The target is the photosystem I assembly protein Ycf3, from Paramecium.

Target sequence: MKNSVIANALNTINQFEFELEYYDSANQINPEIADYYYVKADNLENMNRFEEALEYYDSAIQKNPEKADYFIGKGICKTKILSQYFIPIKKF

Starting nanobody: QVQLVESGGGVVQPGRSLRLSCAASGSTLPARDMGWYRQAPGKQRELVASIIVINSATNYADSVKGRFTISRDNSKNTMYLQMNSLKPEDTAVYYCYAEFPLSLRFGGSGSYDYWGQGTQVTVSS

Every structure and every change in binding described here comes from a computational model, and none has been measured.

The first mutant puts lysine in place of the nanobody's Arg32, valine in place of Ile54 and tyrosine in place of Pro101 (numbering runs sequentially along each chain). Arg32, in CDR1, forms a salt bridge with the target's Glu19 and meets Phe18 and Tyr22. Ile54, in CDR2, lies against the target's Tyr22, Ser25, Ala26, Ile29 and Tyr36, while Pro101, in CDR3, touches only Val39.

Of the two designs, the mutant is the better predicted binder, and it becomes the working design. Lys32 keeps the salt bridge, and Val54 covers a smaller patch but adds a backbone hydrogen bond to the target's Asn30. Tyr101 spreads across Glu19, Tyr23 and Val39 and hydrogen-bonds to Asp42 and Asn43. That reach looks valuable, though the three mutations share the credit.

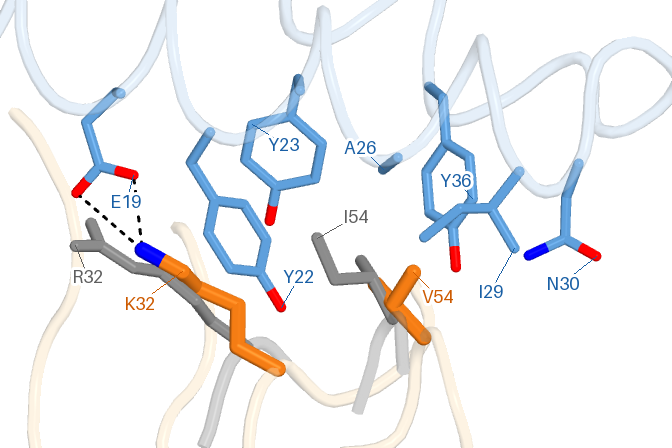
Valine for Ile54 and lysine for Arg32 near the target's Glu19, Tyr22 and Ile29, with old side chains gray, new ones orange and target residues blue. Only one of the repeated predictions is pictured each time, with dashes for its possible hydrogen bonds; the text follows the consensus of the predictions, so the two can differ.

Next comes histidine in place of Tyr101, with its broad contact and its bonds to the target's Asp42 and Asn43. With histidine, the nanobody is expected to bind less avidly, so tyrosine stays. His101 bonds to Glu19 and Asp42 but loses Tyr23 and Asn43, probably because the smaller ring cannot span the site.

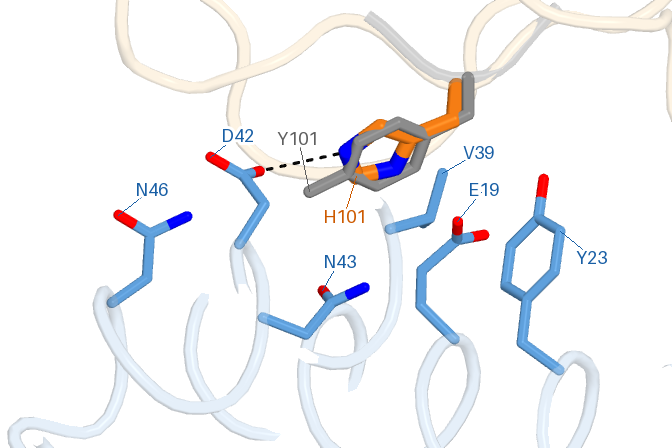
Histidine for Tyr101, with the target's Glu19, Tyr23, Asp42 and Asn43.

Asparagine in place of Lys32 comes with leucine in place of Phe106 and aspartate in place of Ser111, both in CDR3. Lys32 and Ser111 each bond to the target's Glu19, while Phe106 has no lasting partner. Predicted binding appears essentially unaffected, and the working design stands. The nanobody docks differently, however: both links to Glu19 go, and Leu106 settles against the target's Tyr23, Asp35, Tyr36 and Val39. This new greasy contact may offset the losses.

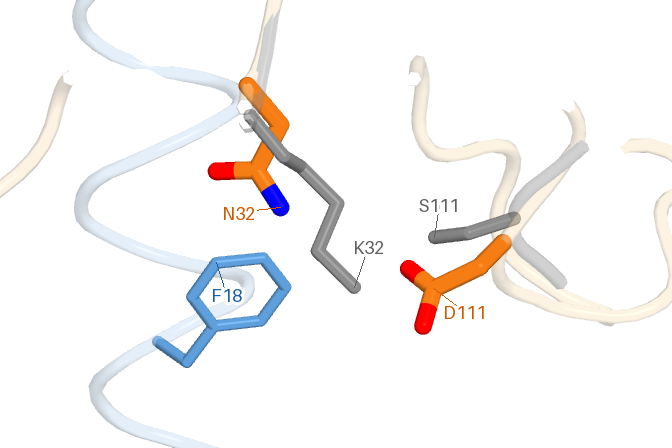
Asparagine for Lys32 and aspartate for Ser111 near the target's Phe18, with the old binder laid onto the new pose.

Phenylalanine in place of Tyr101 removes just the hydroxyl from the residue that bonds to the target's Asp42 and Asn43. The working design is by far the better predicted binder. The model cannot place the mutant reliably, which suggests that the ring needs its hydroxyl to anchor it among these polar neighbors.

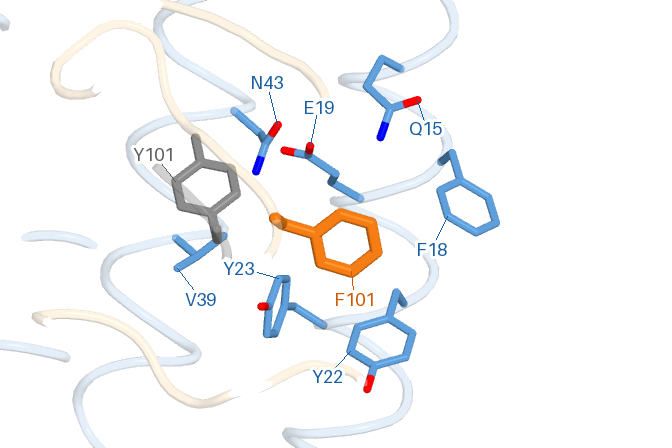
Phenylalanine for Tyr101, with the target's Glu19, Tyr23, Val39 and Asn43.

Another mutant has isoleucine in place of Lys32, proline in place of Tyr101 and leucine in place of Phe106. The first two old residues both contact the target's Glu19 and Tyr23, and the third has no regular contact. This nanobody is predicted to bind much less avidly. It adopts another pose, with Ile32 and Leu106 against the target's Ile6, Phe18 and Tyr22. Those nonpolar contacts apparently cannot replace the salt bridge and the tyrosine's bonds.

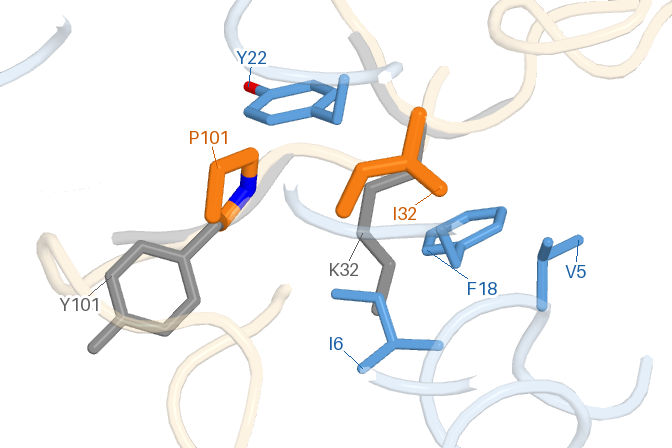
Proline for Tyr101 and isoleucine for Lys32 near the target's Ile6, Phe18 and Tyr22, with the old binder laid onto the new pose.

In CDR3, phenylalanine goes in place of Leu104, which rests on the target's Asn46, and aspartate in place of Ser111, which bonds to Glu19. Modelled binding appears diminished, and neither is kept. Phe104 gains contact with the target's Phe16, but Asp111 sets a negative charge beside Glu19. Repulsion is a plausible cause, though the pair is not tested separately.

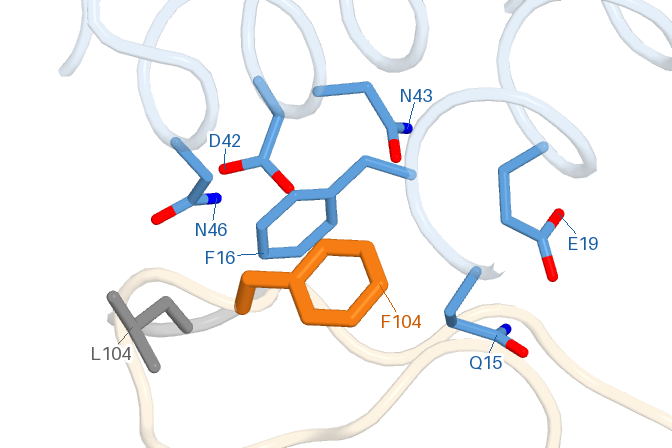
Phenylalanine for Leu104, with the target's Phe16, Asp42 and Asn46.

Serine in place of Tyr101 offers a hydroxyl without the ring that covers the target's Tyr23 and Val39. The prediction strongly favors the working design. Ser101 bonds to Glu19 and Tyr23 instead of Asp42 and Asn43, and the pose shifts, costing CDR1 several contacts. Taken with the phenylalanine result, this suggests that the site needs ring and hydroxyl together.

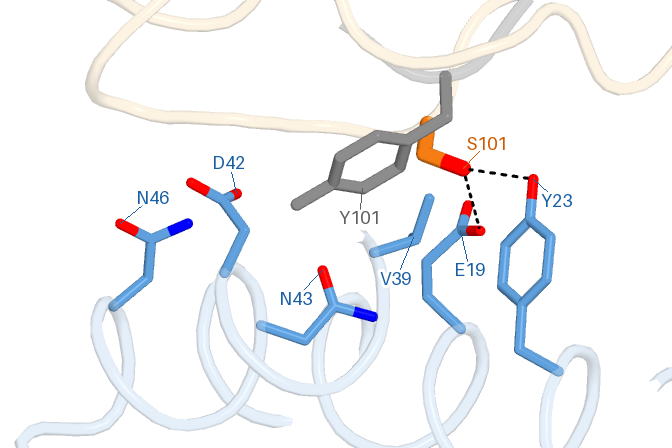
Serine for Tyr101, with the target's Glu19, Tyr23, Asp42 and Asn43.

Proline now goes in place of both Lys32 and Tyr101, with methionine in place of Leu104. The old residues engage the target's Glu19, Asp42 and Asn46, respectively, among others. The mutant is expected to bind far less avidly, and no dependable complex emerges. Proline side chains can supply neither charge nor hydrogen bonds, which may be the reason.

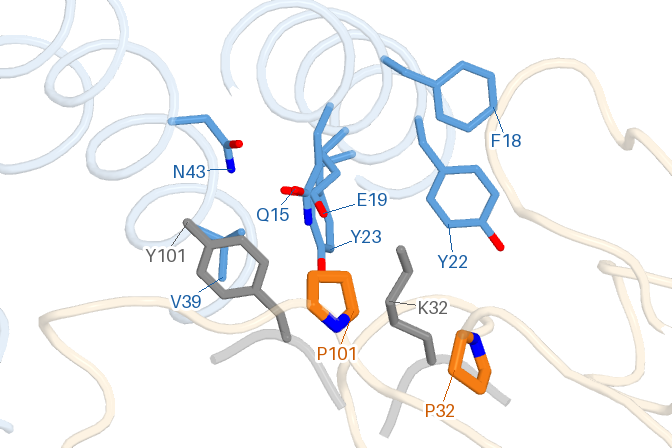
Prolines for Tyr101 and Lys32, with the target's Glu19, Tyr22 and Tyr23.

Phenylalanine in place of Pro30, which touches the target's Asp35, joins proline in place of Tyr101 and glycine in place of Arg105. Tyr101 bonds to the target's Asp42, and Arg105 forms salt bridges with Asp42 and Glu45. Predicted binding appears sharply diminished. The docking is too uncertain to read, but stripping two partners from Asp42 is likely to be costly.

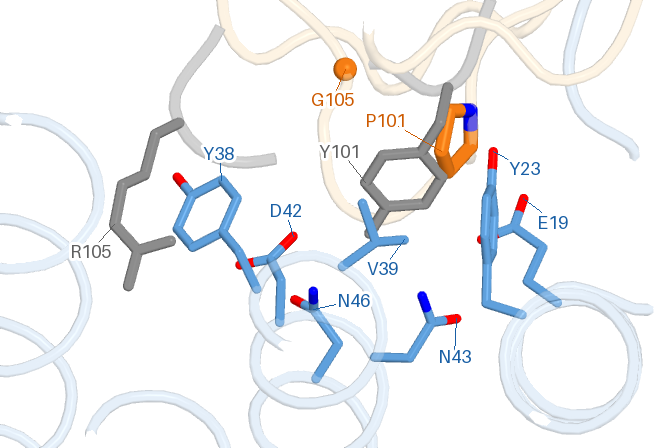
Proline for Tyr101 and glycine for Arg105, with the target's Val39, Asp42 and Asn43.

The next mutant carries tryptophan in place of Phe106, which has no consistent target contact, and isoleucine in place of Ser109, which leans on the target's Phe16. Neither design is predicted to bind better, so the working design stays. Trp106 finds no partner and Ile109 still meets Phe16, so the added bulk seems to buy nothing.

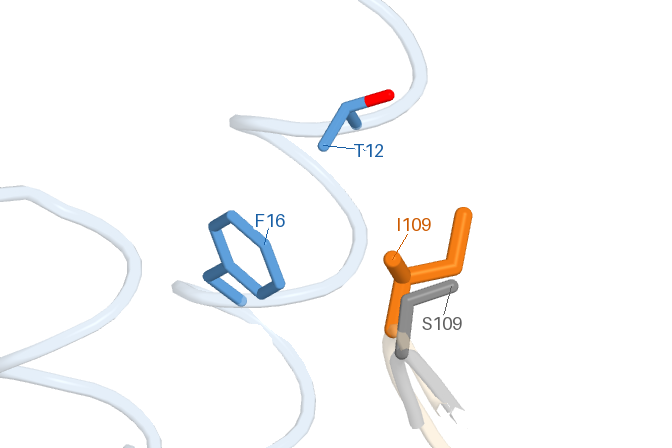
Isoleucine for Ser109, with the target's Thr12 and Phe16.

Glycine in place of Ser109 removes the side chain beside the target's Phe16. With glycine, the nanobody is predicted to bind more avidly, and this becomes the working design. Gly109 only grazes Phe16, so contacts do not explain the gain. Extra backbone freedom may help CDR3 settle.

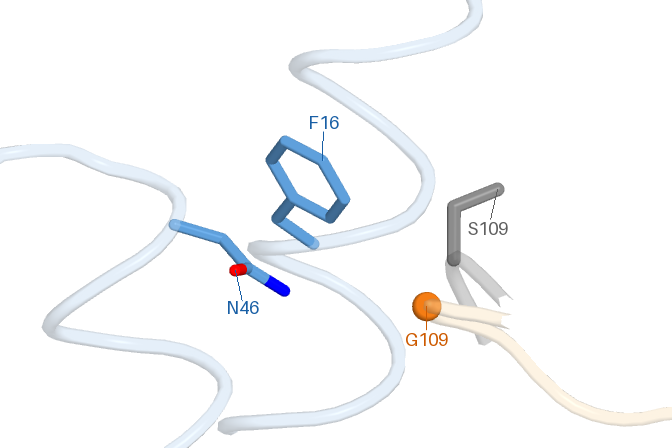
Glycine for Ser109, with the target's Phe16 and Asn46.

Lysine in place of Arg105 is paired with leucine in place of Phe106. In the current model, Arg105 has left its salt bridges and only brushes the target's Tyr38, Asp69 and Ile72, while Phe106 remains unengaged. Computed binding appears enhanced, and both mutations are carried forward. Lys105 pairs with the target's Asp42 and Glu45, bonds to Tyr57 and lies against Ile76. Leu106 has no steady partner, so charge pairing is the likelier explanation, although lysine is not tested alone.

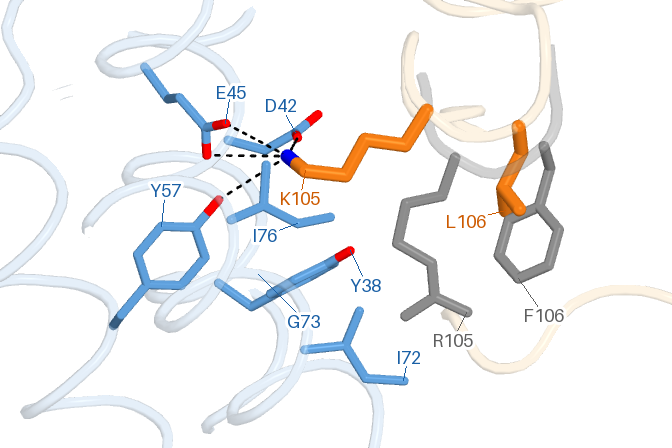
Lysine for Arg105 and leucine for Phe106, with the target's Asp42, Glu45, Tyr57 and Ile76.

Isoleucine then goes in place of both Lys32, the partner of the target's Glu19, and Val54, which sits against Tyr22, Ala26 and Ile29. The working design is much the better predicted binder. The mutant docks another way, with Ile32 on the target's Tyr22 and Ile54 on Glu21. Losing the salt bridge may help dislodge it.

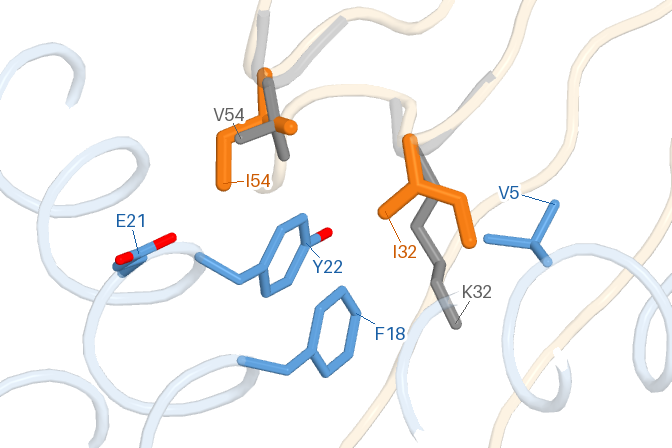
Isoleucines for Val54 and Lys32 near the target's Glu21 and Tyr22, with the old binder laid onto the new pose.

Histidine in place of Tyr101 and arginine in place of Lys105 alter two residues that both grip the target's Asp42. The nanobody is expected to bind much less avidly. His101 keeps only Val39 and Asp42, while Arg105 turns toward Tyr38, Asp69 and Ile72, and the nanobody's Ser103 loses its own bond to Asp42. The network around that acid seems to unravel.

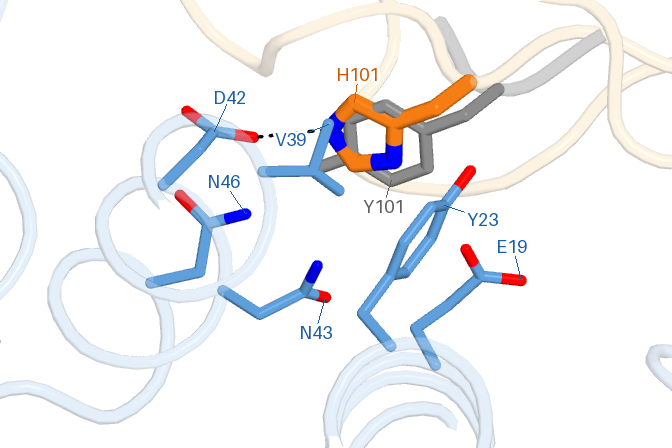
Histidine for Tyr101, with the target's Val39, Asp42 and Asn43.

Glycine in place of Pro30, phenylalanine in place of Tyr101 and methionine in place of Gly109 come together. Pro30 touches the target's Asp35, Tyr101 bonds to Asp42 and Asn43, and Gly109 skims Gln15 and Phe16. Predicted binding appears greatly diminished, with no trustworthy placement. The missing hydroxyl could be enough, given the earlier result for Phe101 alone.

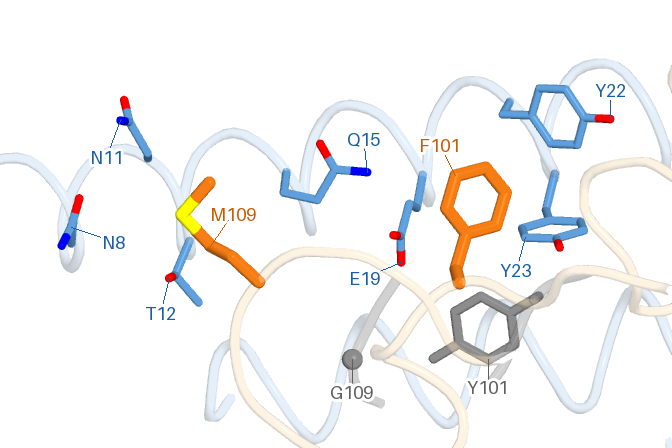
Phenylalanine for Tyr101 and methionine for Gly109, with the target's Gln15, Glu19 and Tyr23.

Histidine in place of Ser111 enlarges a residue that bonds to the target's Glu19 through both backbone and side chain. The model favors the working design by a wide margin. His111 bonds to Glu19 and Tyr23, but the nanobody's Lys32 loses its salt bridge and Leu29 leaves the target's Asp35 and Val39. The ring probably crowds a site that suits serine.

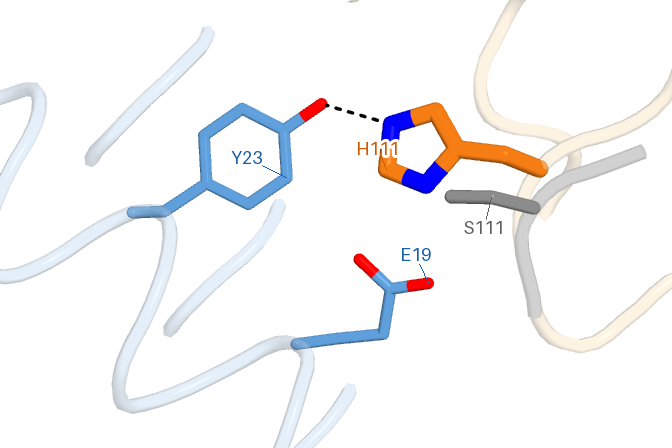
Histidine for Ser111, with the target's Glu19 and Tyr23.

Tyrosine in place of Lys32 accompanies isoleucine in place of Val54 and alanine in place of Ser111. Lys32 and Ser111 hold the target's Glu19, and Val54 meets Ala26 and Ile29. This mutant is predicted to bind far less avidly. Its position on the target is unresolved, perhaps because Glu19 loses both a countercharge and the serine hydroxyl.

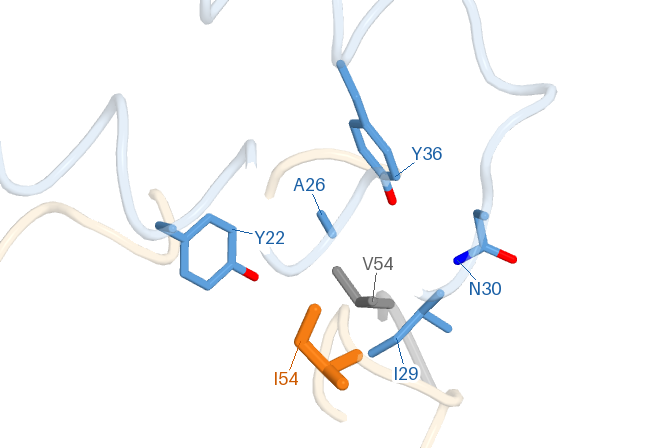
Isoleucine for Val54 near the target's Tyr22, Ala26 and Ile29, with the mutant laid onto the earlier design's pose.

Isoleucine in place of both Lys32 and Val54 is combined with proline in place of Tyr101. All three old residues contact the target's Tyr22 or Tyr23, and they bond to Glu19, Asn30 and Asp42, respectively. Modelled binding appears severely diminished, and no credible pose is found. Removing two polar anchors at once is a likely cause.

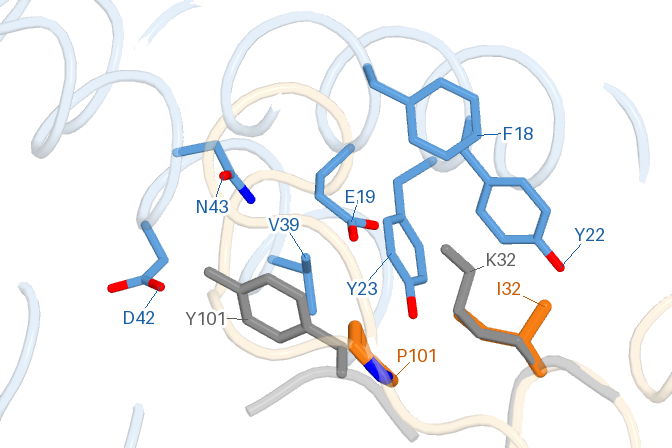
Proline for Tyr101 and isoleucine for Lys32 near the target's Glu19, Tyr23 and Asp42, with the mutant laid onto the earlier design's pose.

Histidine goes in place of both Ser103, which bonds to the target's Asp42, and Lys105, which bridges Asp42 and Glu45. The working design is again by far the better predicted binder. His103 bonds to Asp42 and Tyr57, and His105 to Glu45, but the salt bridges vanish. Histidine is mostly uncharged at neutral pH and probably serves these acids poorly.

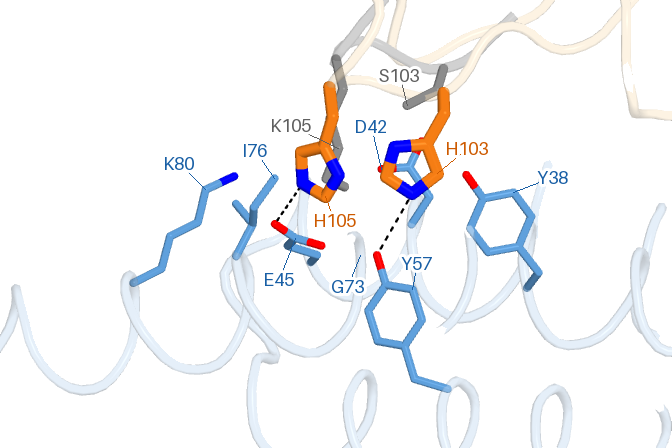
Histidines for Lys105 and Ser103, with the target's Asp42, Glu45 and Tyr57.

The best design overall carries Lys32, Val54, Tyr101, Lys105, Leu106 and Gly109. It has a confidently modelled interface and is predicted to bind far better than the starting nanobody.

Final nanobody: QVQLVESGGGVVQPGRSLRLSCAASGSTLPAKDMGWYRQAPGKQRELVASIIVVNSATNYADSVKGRFTISRDNSKNTMYLQMNSLKPEDTAVYYCYAEFYLSLKLGGGGSYDYWGQGTQVTVSS

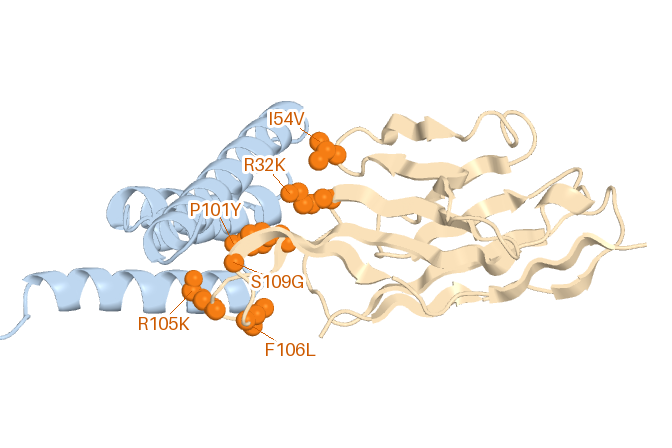
The whole final complex, with the target pale blue, the binder pale orange and side chains that differ from the start as orange spheres.

The predictions favor a binder that answers the acids on this helical face of Ycf3. The target's Glu19 is served by lysine at nanobody position 32 and a small serine at 111, and its Asp42 and Glu45 by lysine at 105, with Ser103 also bonding to Asp42. The clearest preference is for tyrosine at 101, whose ring and hydroxyl appear to be needed together. Around these anchors, the nanobody's Leu29 and Val54 cover nonpolar patches and Thr28 bonds to the target's Lys67 and Asp69. Glycine is favored at 109, while 106 makes no steady contact in this pose.

The predictions argue against replacing Tyr101, putting bulk or negative charge at 111 beside Glu19, and trading the two lysines' salt bridges for neutral contacts, though most evidence on the lysines comes from combined mutations.